How does a small helical protein hold on to a surface that is partly oily and partly charged? The site considered here mixes aromatic and aliphatic side chains with acidic and polar ones, spread over helices and strands, and any polar group that a binder covers must give up its water. The target is a DUF6318 family protein from Nocardioides, possibly a single domain of it, and the binder is a 63-residue miniprotein. Every structure and every statement about binding that follows comes from computational prediction, not measurement.

Target sequence: MTRTPGPLRLLLAAACAALALTGCSEDDPAPKIDPGDSSSAAATPTPTSTAPVEPTLPAEAEGTDAAAAKAFVEFYWEMADYAQATGDAQGLQRLGADTCEPCRTAVAFVEEAYRDEGQVRGGETTLSAINSAELQTRTGTATQVKLKVTSTDQVVDYPGNRPDDRYPGGTVRASFVVTRDSGQWLVSYWEVS

Starting binder: MERKLSDEEYERLERLLEKYREEGMNPPTYLYAKFIIEQIAENDIDIDEAERILEEELKRLMR

In silico complex, binder last:
């Protein structure tokens, strides 16, 4: 067991993370360029292309029961996909409780990649085998949601001569703890097992 | 708590993570491993022991 729980680390080594991500290569595919226009595809349904749409909380996640907790965890991963595709992690950040350090680390990954002018591509997730259970906590009851997360291959593509960072897709088991706070769901913790 | 490991010690942990990432690490596992490094780095711990703990966790995650 790691003897880790020294909570609270805003100094997560921003310097070190920056070091790991320096040397960016930005390739903006955005090419909006559509010369020819375009593909016009204007009717195009490529929400992940140049302008993904931020997801909104589905009605199924508005309740307070286990089904809503599961729907919220699905929504959290959709928001994570959006944050990675756009660099806008504000929505993802709002879904995590202030005490959720793994949530903050996920936000920091996106912010650091885009600060270094990287572009995150791929890494899209599909969830399965979603089960829930109640947990007792000091402040009441929380809901644990266990699931499998399958992701596609992901690349962080940097400008210049910086090599890409590559993450092959795969399936892992994860466990989330979610709570209700002031009428909304928040992720309090998550881990990969 | 604040990070207690020095910059050089923290970089050793990051290099170990990078070695495992290069062997093939999926996105959620990588994010979780970054969190593990932050947790380790917040403790007053000998760097050799920190590396052993991190490597043991990475091997578990990659299994």
């Amino acid at each position: 067991m790691t003897r880790t729980p020294g909570p609270l680390r805003l100094l997560l080594a921003a310097a070190c993370a920056a070091l790991a991500l320096t040397g960016c290569s930005e390739d903006d595919p955005a090419p909006k360029i559509d010369p020819g226009d375009s593909s016009s595809a204007a009717a195009t349904p490529t929400p992940t292309s140049t302008a993904p749409v931020e997801p909104t909380l589905p009605a199924e996640a508005e309740g307070t029961d286990a089904a809503a907790a599961k729907a919220f965890v699905e929504f959290y991963w959709e928001m994570a996909d959006y944050a990675q595709a756009t660099g806008d992690a504000q929505g993802l950040q709002r879904l995590g409780a202030d005490t959720c350090e793994p949530c903050r680390t996920a936000v920091a990954f996106v912010e650091e990649a885009y600060r270094d002018e990287g572009q995150v591509r791929g890494g899209e997730t599909t969830l399965s085998a979603i089960n829930s259970a109640e947990l007792q906590t000091r402040t009441g009851t929380a809901t644990q949601v266990k699931l499998k997360v399958t992701s596609t291959d992901q690349v962080v593509d940097y400008p210049g001569n910086r090599p890409d960072d590559r993450y092959p897709g795969g399936t892992v088991r994860a466990s989330f703890v979610v709570t209700r706070d002031s009428g909304q769901w928040l992720v309090s913790y998550w881990e990969v097992s | 708590m604040e990070r207690k490991l020095s910059d050089e010690e923290y970089e050793r942990l990051e290099r170990l993570l990078e070695k495992y990432r290069e062997e093939g690490m999926n996105p959620p596992t990588y994010l979780y491993a970054k969190f593990i490094i932050e947790q380790i780095a917040e403790n007053d711990i000998d760097i050799d022991e920190a590396e052993r703990i991190l490597e043991e966790e990475l091997k578990r995650l990659m299994r």

The binder's second helix supplies most of the starting interface, laying P27, P28, Y30, L31, Y32 and F35 across the target. R21 reaches in from the first helix and L61 from the third. Each variant is built on the current lead and compared with it, beginning with this starting design.

T29→W is predicted to be strongly damaging. The binder's T29 only grazes target V172 and V192, and with tryptophan there the complex has no reliable arrangement. The indole ring may need more room than this position offers.

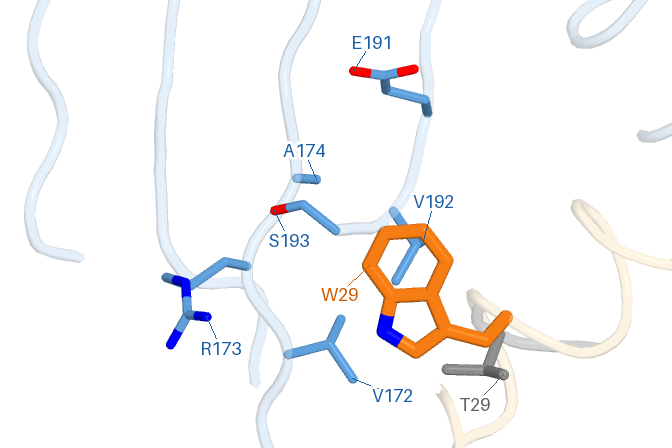
T29→W overlaid on the earlier pose near target V172, E191 and V192, with the old side chain gray, the new one orange and target residues blue. Dashes in these pictures mark polar contacts in a single prediction; the text counts only contacts that most of the models share.

For Y30→N, the prediction is severe damage. The tyrosine rests against target F109 and Y167, whereas the asparagine variant finds no dependable binding mode. A short polar amide is probably a poor cover for these aromatic rings.

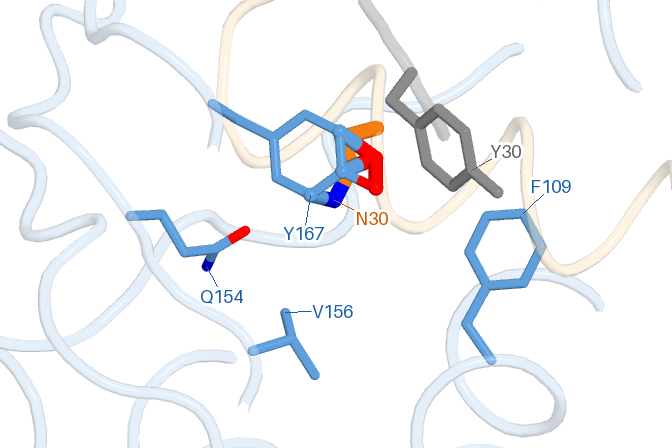
Y30→N with target F109, Q154, V156 and Y167.

E42→I is predicted to be highly damaging. The binder's E42 lies near target E101, so removing its charge might seem helpful, yet the model can no longer place the binder with confidence. The contacts do not explain this.

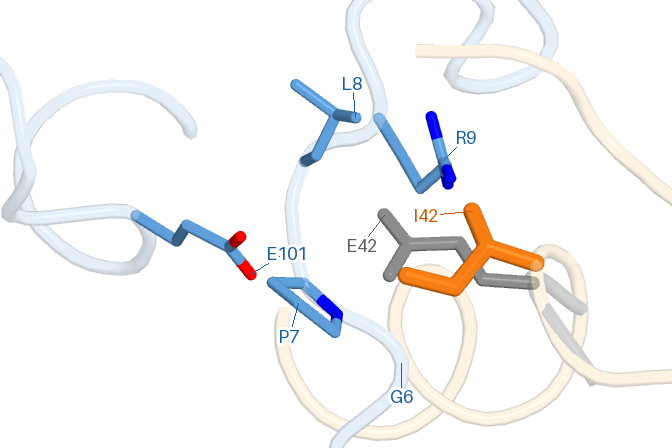
E42→I overlaid on the earlier pose near target P7, L8, R9 and E101.

R3→Y, near the binder's amino terminus, is also predicted to do great damage. The arginine has no lasting contact with the target, so no lost interaction accounts for the uncertain docking of the variant.

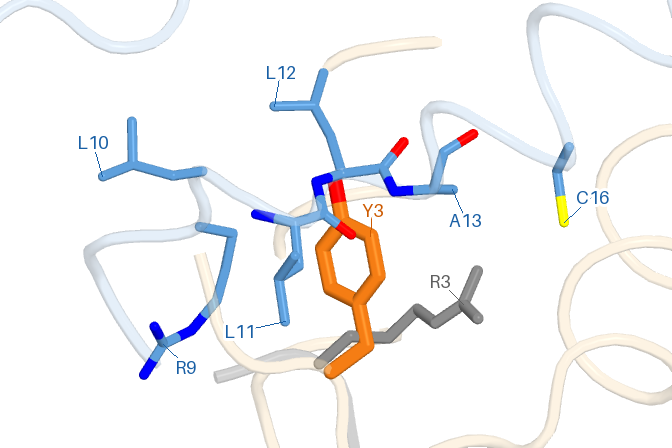
Binder R3→Y overlaid on the earlier pose near target R9, L10, L11 and L12.

N26→L is predicted to be very damaging. The binder's N26 sits in the loop before the second helix, brushing target S151, V172 and the stretch from Y167 to G170. With leucine, no well-defined complex emerges. Asparagine often caps a helix by hydrogen bonding to its backbone, a job that leucine cannot do.

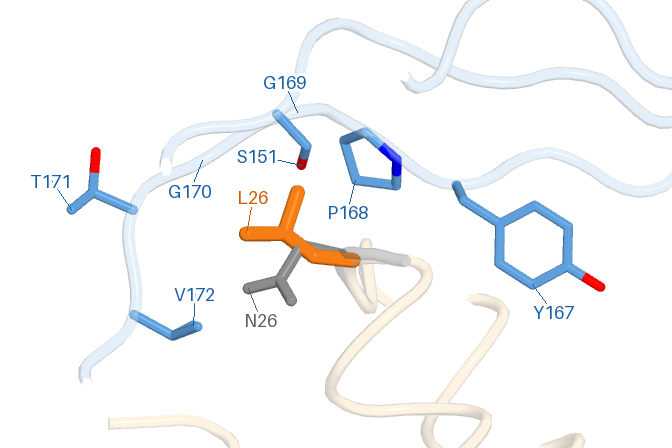
N26→L overlaid on the earlier pose near target S151, Y167, P168, G169 and V172.

At the same position, N26→D is predicted to be severely damaging and again leaves the docking unresolved. Aspartate has nearly the same shape and caps helices well, so capping alone cannot explain both results. The position may need a small side chain that is both polar and neutral.

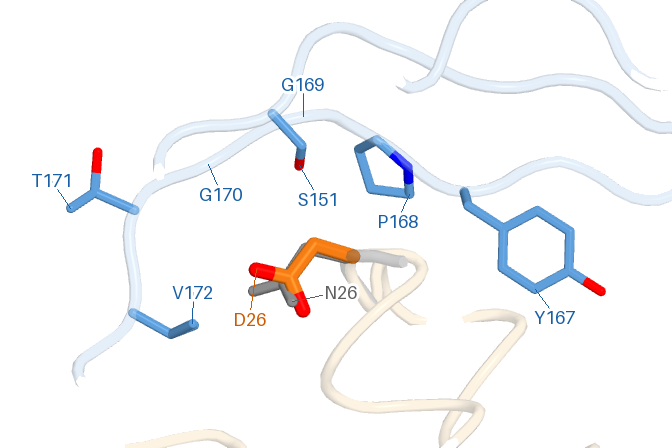
N26→D overlaid on the earlier pose near target S151, Y167, P168, G169 and V172.

The model rates L61→N as strongly damaging. Leucine on the binder's third helix lies against target V192, and with asparagine no trustworthy complex forms. The likely cost is the loss of a nonpolar partner for that valine, perhaps along with poorer packing inside the binder.

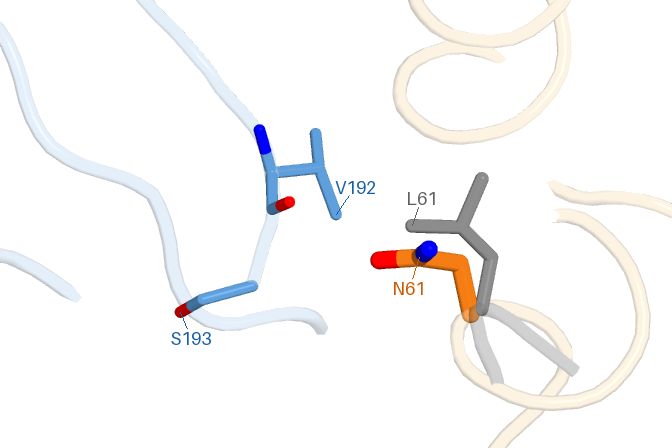
L61→N overlaid on the earlier pose beside target V192 and S193.

Q39→E is predicted to be highly damaging. The binder's Q39 makes only glancing contact with target P7 and E101, and the glutamate variant has no settled position on the target. Turning an amide into a carboxylate plausibly creates repulsion with E101.

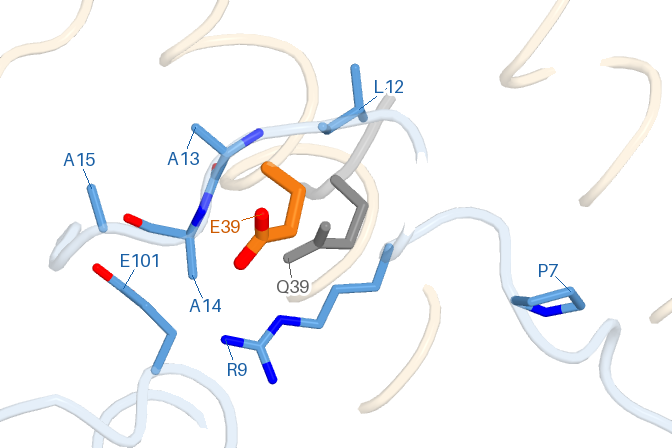
Q39→E with target P7, R9, L12 and E101.

Heavy damage is likewise predicted for Q39→Y, whose placement is also unreliable. Tyrosine is neutral, so repulsion cannot be the reason here. Its large, rigid ring may not fit near target P7 and E101.

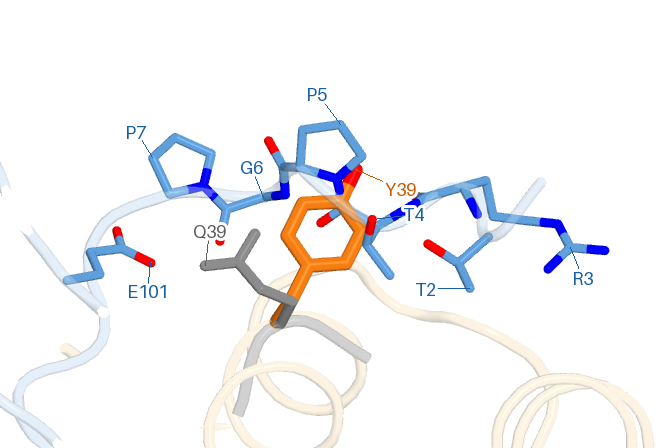
Q39→Y overlaid on the earlier pose near target P5, G6, P7 and E101.

I53→A is predicted to be very damaging. Neither side chain touches the target consistently, but the binder shifts, its Y32 leaves target W190, and its E18 moves away from target D165. The isoleucine may support the binder's helical bundle, so that trimming it disturbs the interface from a distance. The starting design is still the current lead.

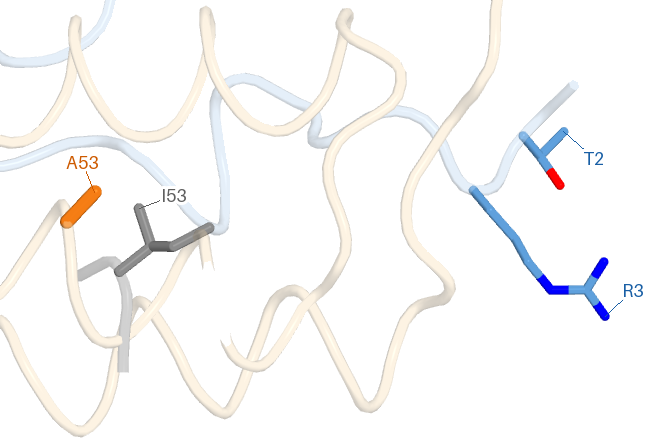
I53→A with target T2 and R3.

P27→Y is predicted to be strongly advantageous. The proline, at the beginning of the binder's second helix, contacts target S151, Q154 and Y167. Tyrosine keeps Q154 and Y167, extends to F109, and both lies against Q84 and hydrogen bonds to it. The binder resettles, with its P28 trading target V172 for S151 and its Y32 losing target W190. A ring tipped with a hydroxyl seems well matched to a patch of aromatic and amide side chains. This variant becomes the current lead.

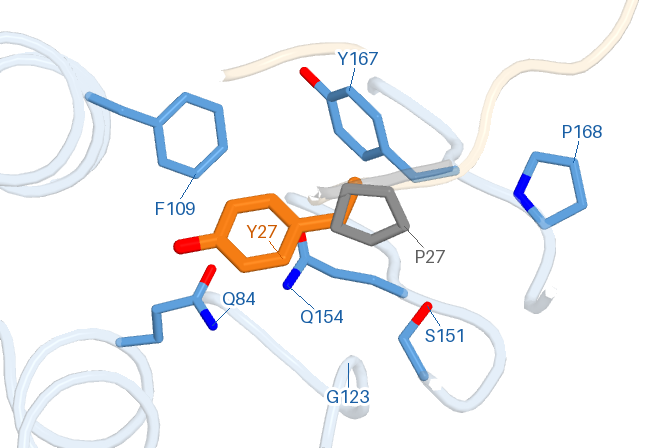
P27→Y with target Q84, F109, S151, Q154 and Y167.

On this lead, E38→R is predicted to be tolerated, with no real change. The binder's glutamate scarcely reaches target T105, while arginine hydrogen bonds to it. An exposed hydrogen bond often gains little because it replaces one to water, which may be the case here. The substitution is not kept.

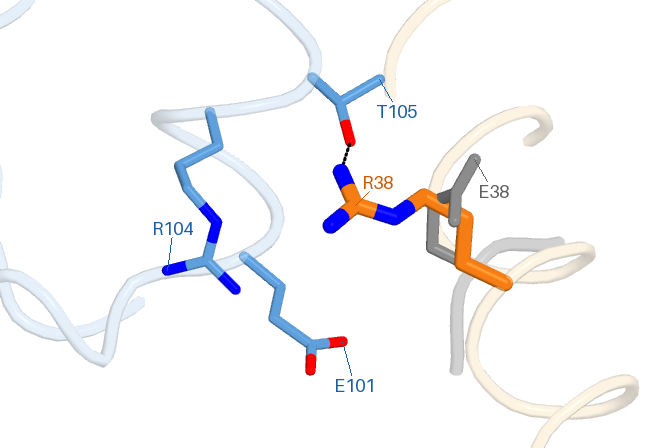
E38→R with target E101, R104 and T105.

R21→Y is predicted to be severely damaging. The binder's arginine lies along target D165 and Y167, forms a salt bridge with D165 and hydrogen bonds to the backbone of R166. Tyrosine retains Y167 and the backbone bond and adds a hydrogen bond to the target's R3, but loses D165 entirely. The binder also shifts, pulling its P28 off target S151 and its F35 off target T105. A long, flexible cation appears to suit this acidic spot better than a rigid ring.

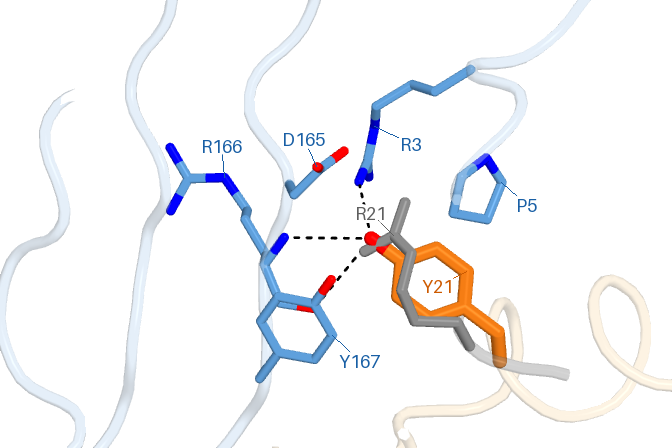
R21→Y with target R3, D165, R166 and Y167.

The prediction for L31→I is clearly advantageous. Leucine in the binder's second helix sits against target A106, F109 and W190, and isoleucine keeps these while adding T105. The side chains are isomers, so the gain probably comes from shape, with the branch nearer the backbone filling this largely nonpolar patch more snugly. The current lead now carries P27→Y/L31→I.

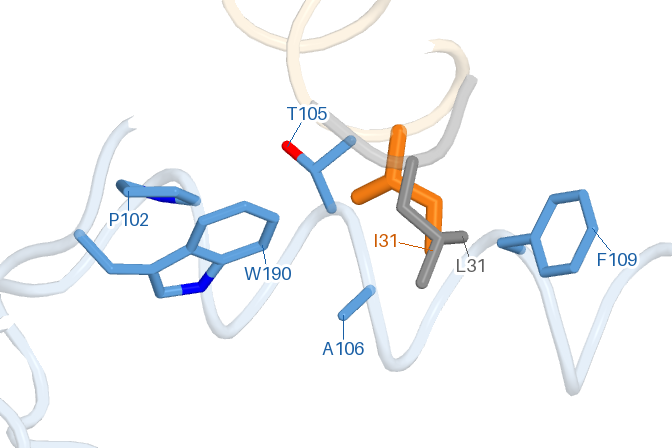
L31→I with target T105, A106, F109 and W190.

Q39→L is predicted to be tolerated, without net gain. In the current lead, the binder's Q39 touches target L12 and hydrogen bonds to target E101. Leucine gives up that bond and nestles against target L11 and L12, while binder R60 gains contact with target S193. The exchange appears to balance, and glutamine stays. Together with the glutamate and tyrosine variants, made on the starting design, this suggests a preference for neutral side chains of moderate size.

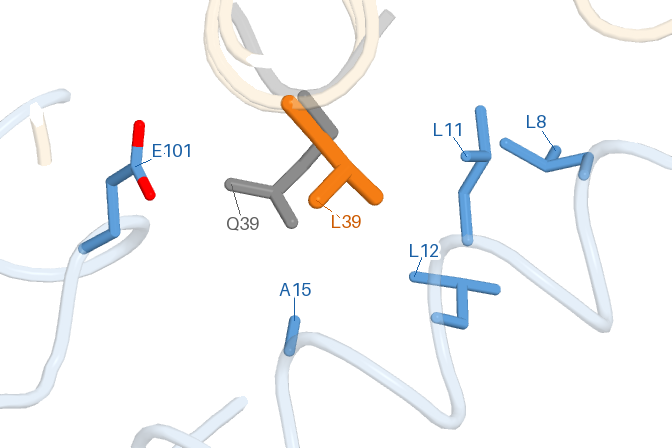
Q39→L with target L8, L11, L12 and E101.

L61→V comes out as neutral in the prediction. Valine preserves the contact with target V192, and binder R60 picks up a hydrogen bond to the backbone of target S193. Set beside the asparagine variant, this suggests that nonpolar character matters more than length. The lead keeps leucine.

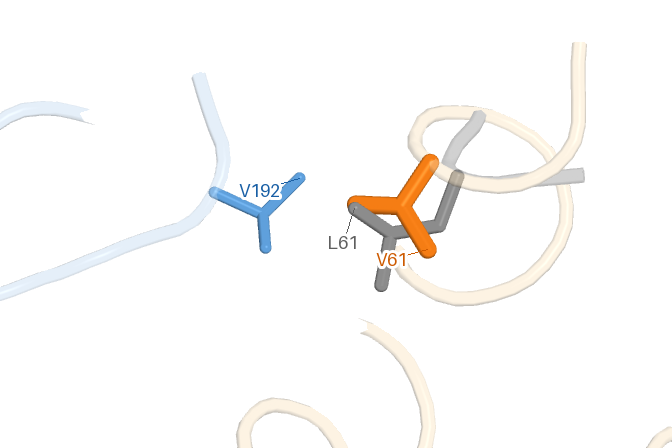
L61→V beside target V192.

Y30→I is predicted to be tolerated and is not carried forward. Like tyrosine, isoleucine covers target F109 and Y167, so a hydrophobic side chain seems sufficient where asparagine was not, though the lead has changed since that variant. Elsewhere, binder Y27 and K34 gain contact with target F109, and binder E38 hydrogen bonds to target T105. Binder R21 loses its salt bridge to target D165 with no net penalty, a warning against blaming the damage from R21→Y on that bridge alone.

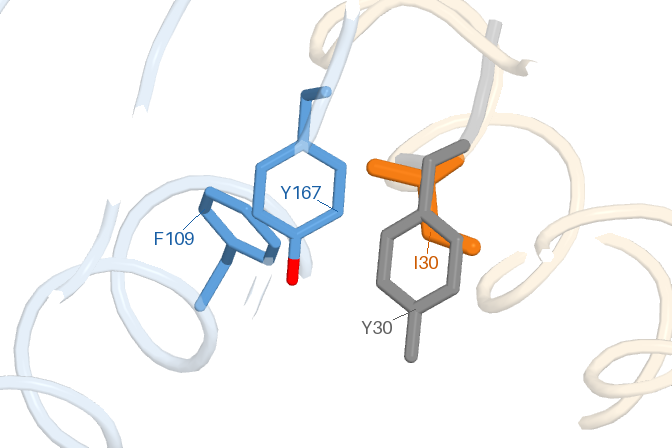
Y30→I with target F109 and Y167.

M1→L is predicted to make no appreciable difference. The binder's terminal methionine touches target E101 in the current lead, while leucine has no persistent partner. That contact seems to contribute little, and the lead is unchanged.

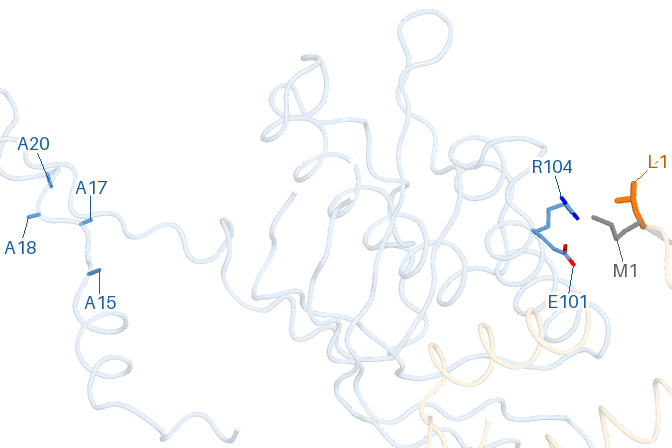
M1→L with target A15, A17, E101 and R104.

The best design overall is P27→Y/L31→I, which is predicted to bind far better than the starting design and has a confidently modelled interface.

Final binder: MERKLSDEEYERLERLLEKYREEGMNYPTYIYAKFIIEQIAENDIDIDEAERILEEELKRLMR

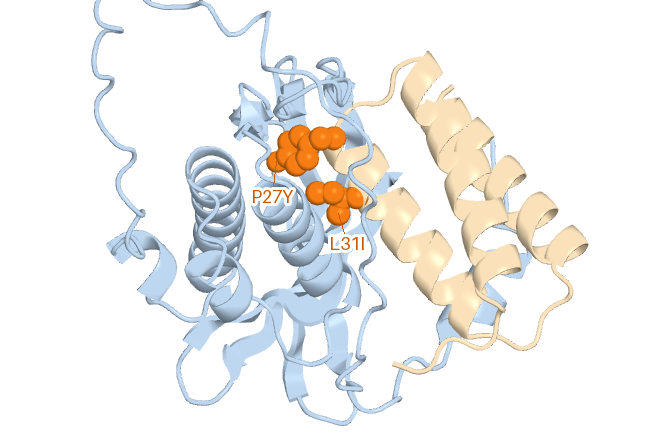
The final complex, with the target pale blue, the binder pale orange and the substituted side chains Y27 and I31 as orange spheres.

What the predictions favor on this target is close, mostly hydrophobic packing by the binder's second helix. Position 27 does best with tyrosine, which in the final model spans target Q84, G123, T125, S151, Q154 and Y167. Its hydrogen bond to Q84 is absent there, so packing may be the more durable benefit. Position 31 prefers isoleucine to leucine against target T105, A106, F109 and W190. Position 30 needs a hydrophobic side chain over target F109 and Y167, and position 61 an aliphatic one against target V192. Binder P28 on target W77, Y32 on target W190 to V192, and F35 around target P102 and Y189 complete the modelled core, although none was varied.

Around this core, the predictions favor arginine at binder position 21 beside target D165, asparagine at 26, and glutamine or leucine at 39. They disfavor asparagine at the hydrophobic positions 30 and 61, large rings at 21, 29 and 39, and negative charge at 26 and 39. Binder R3, E42 and I53 are also best kept, since replacing each is predicted to be costly even though the starting contacts give no sign of it.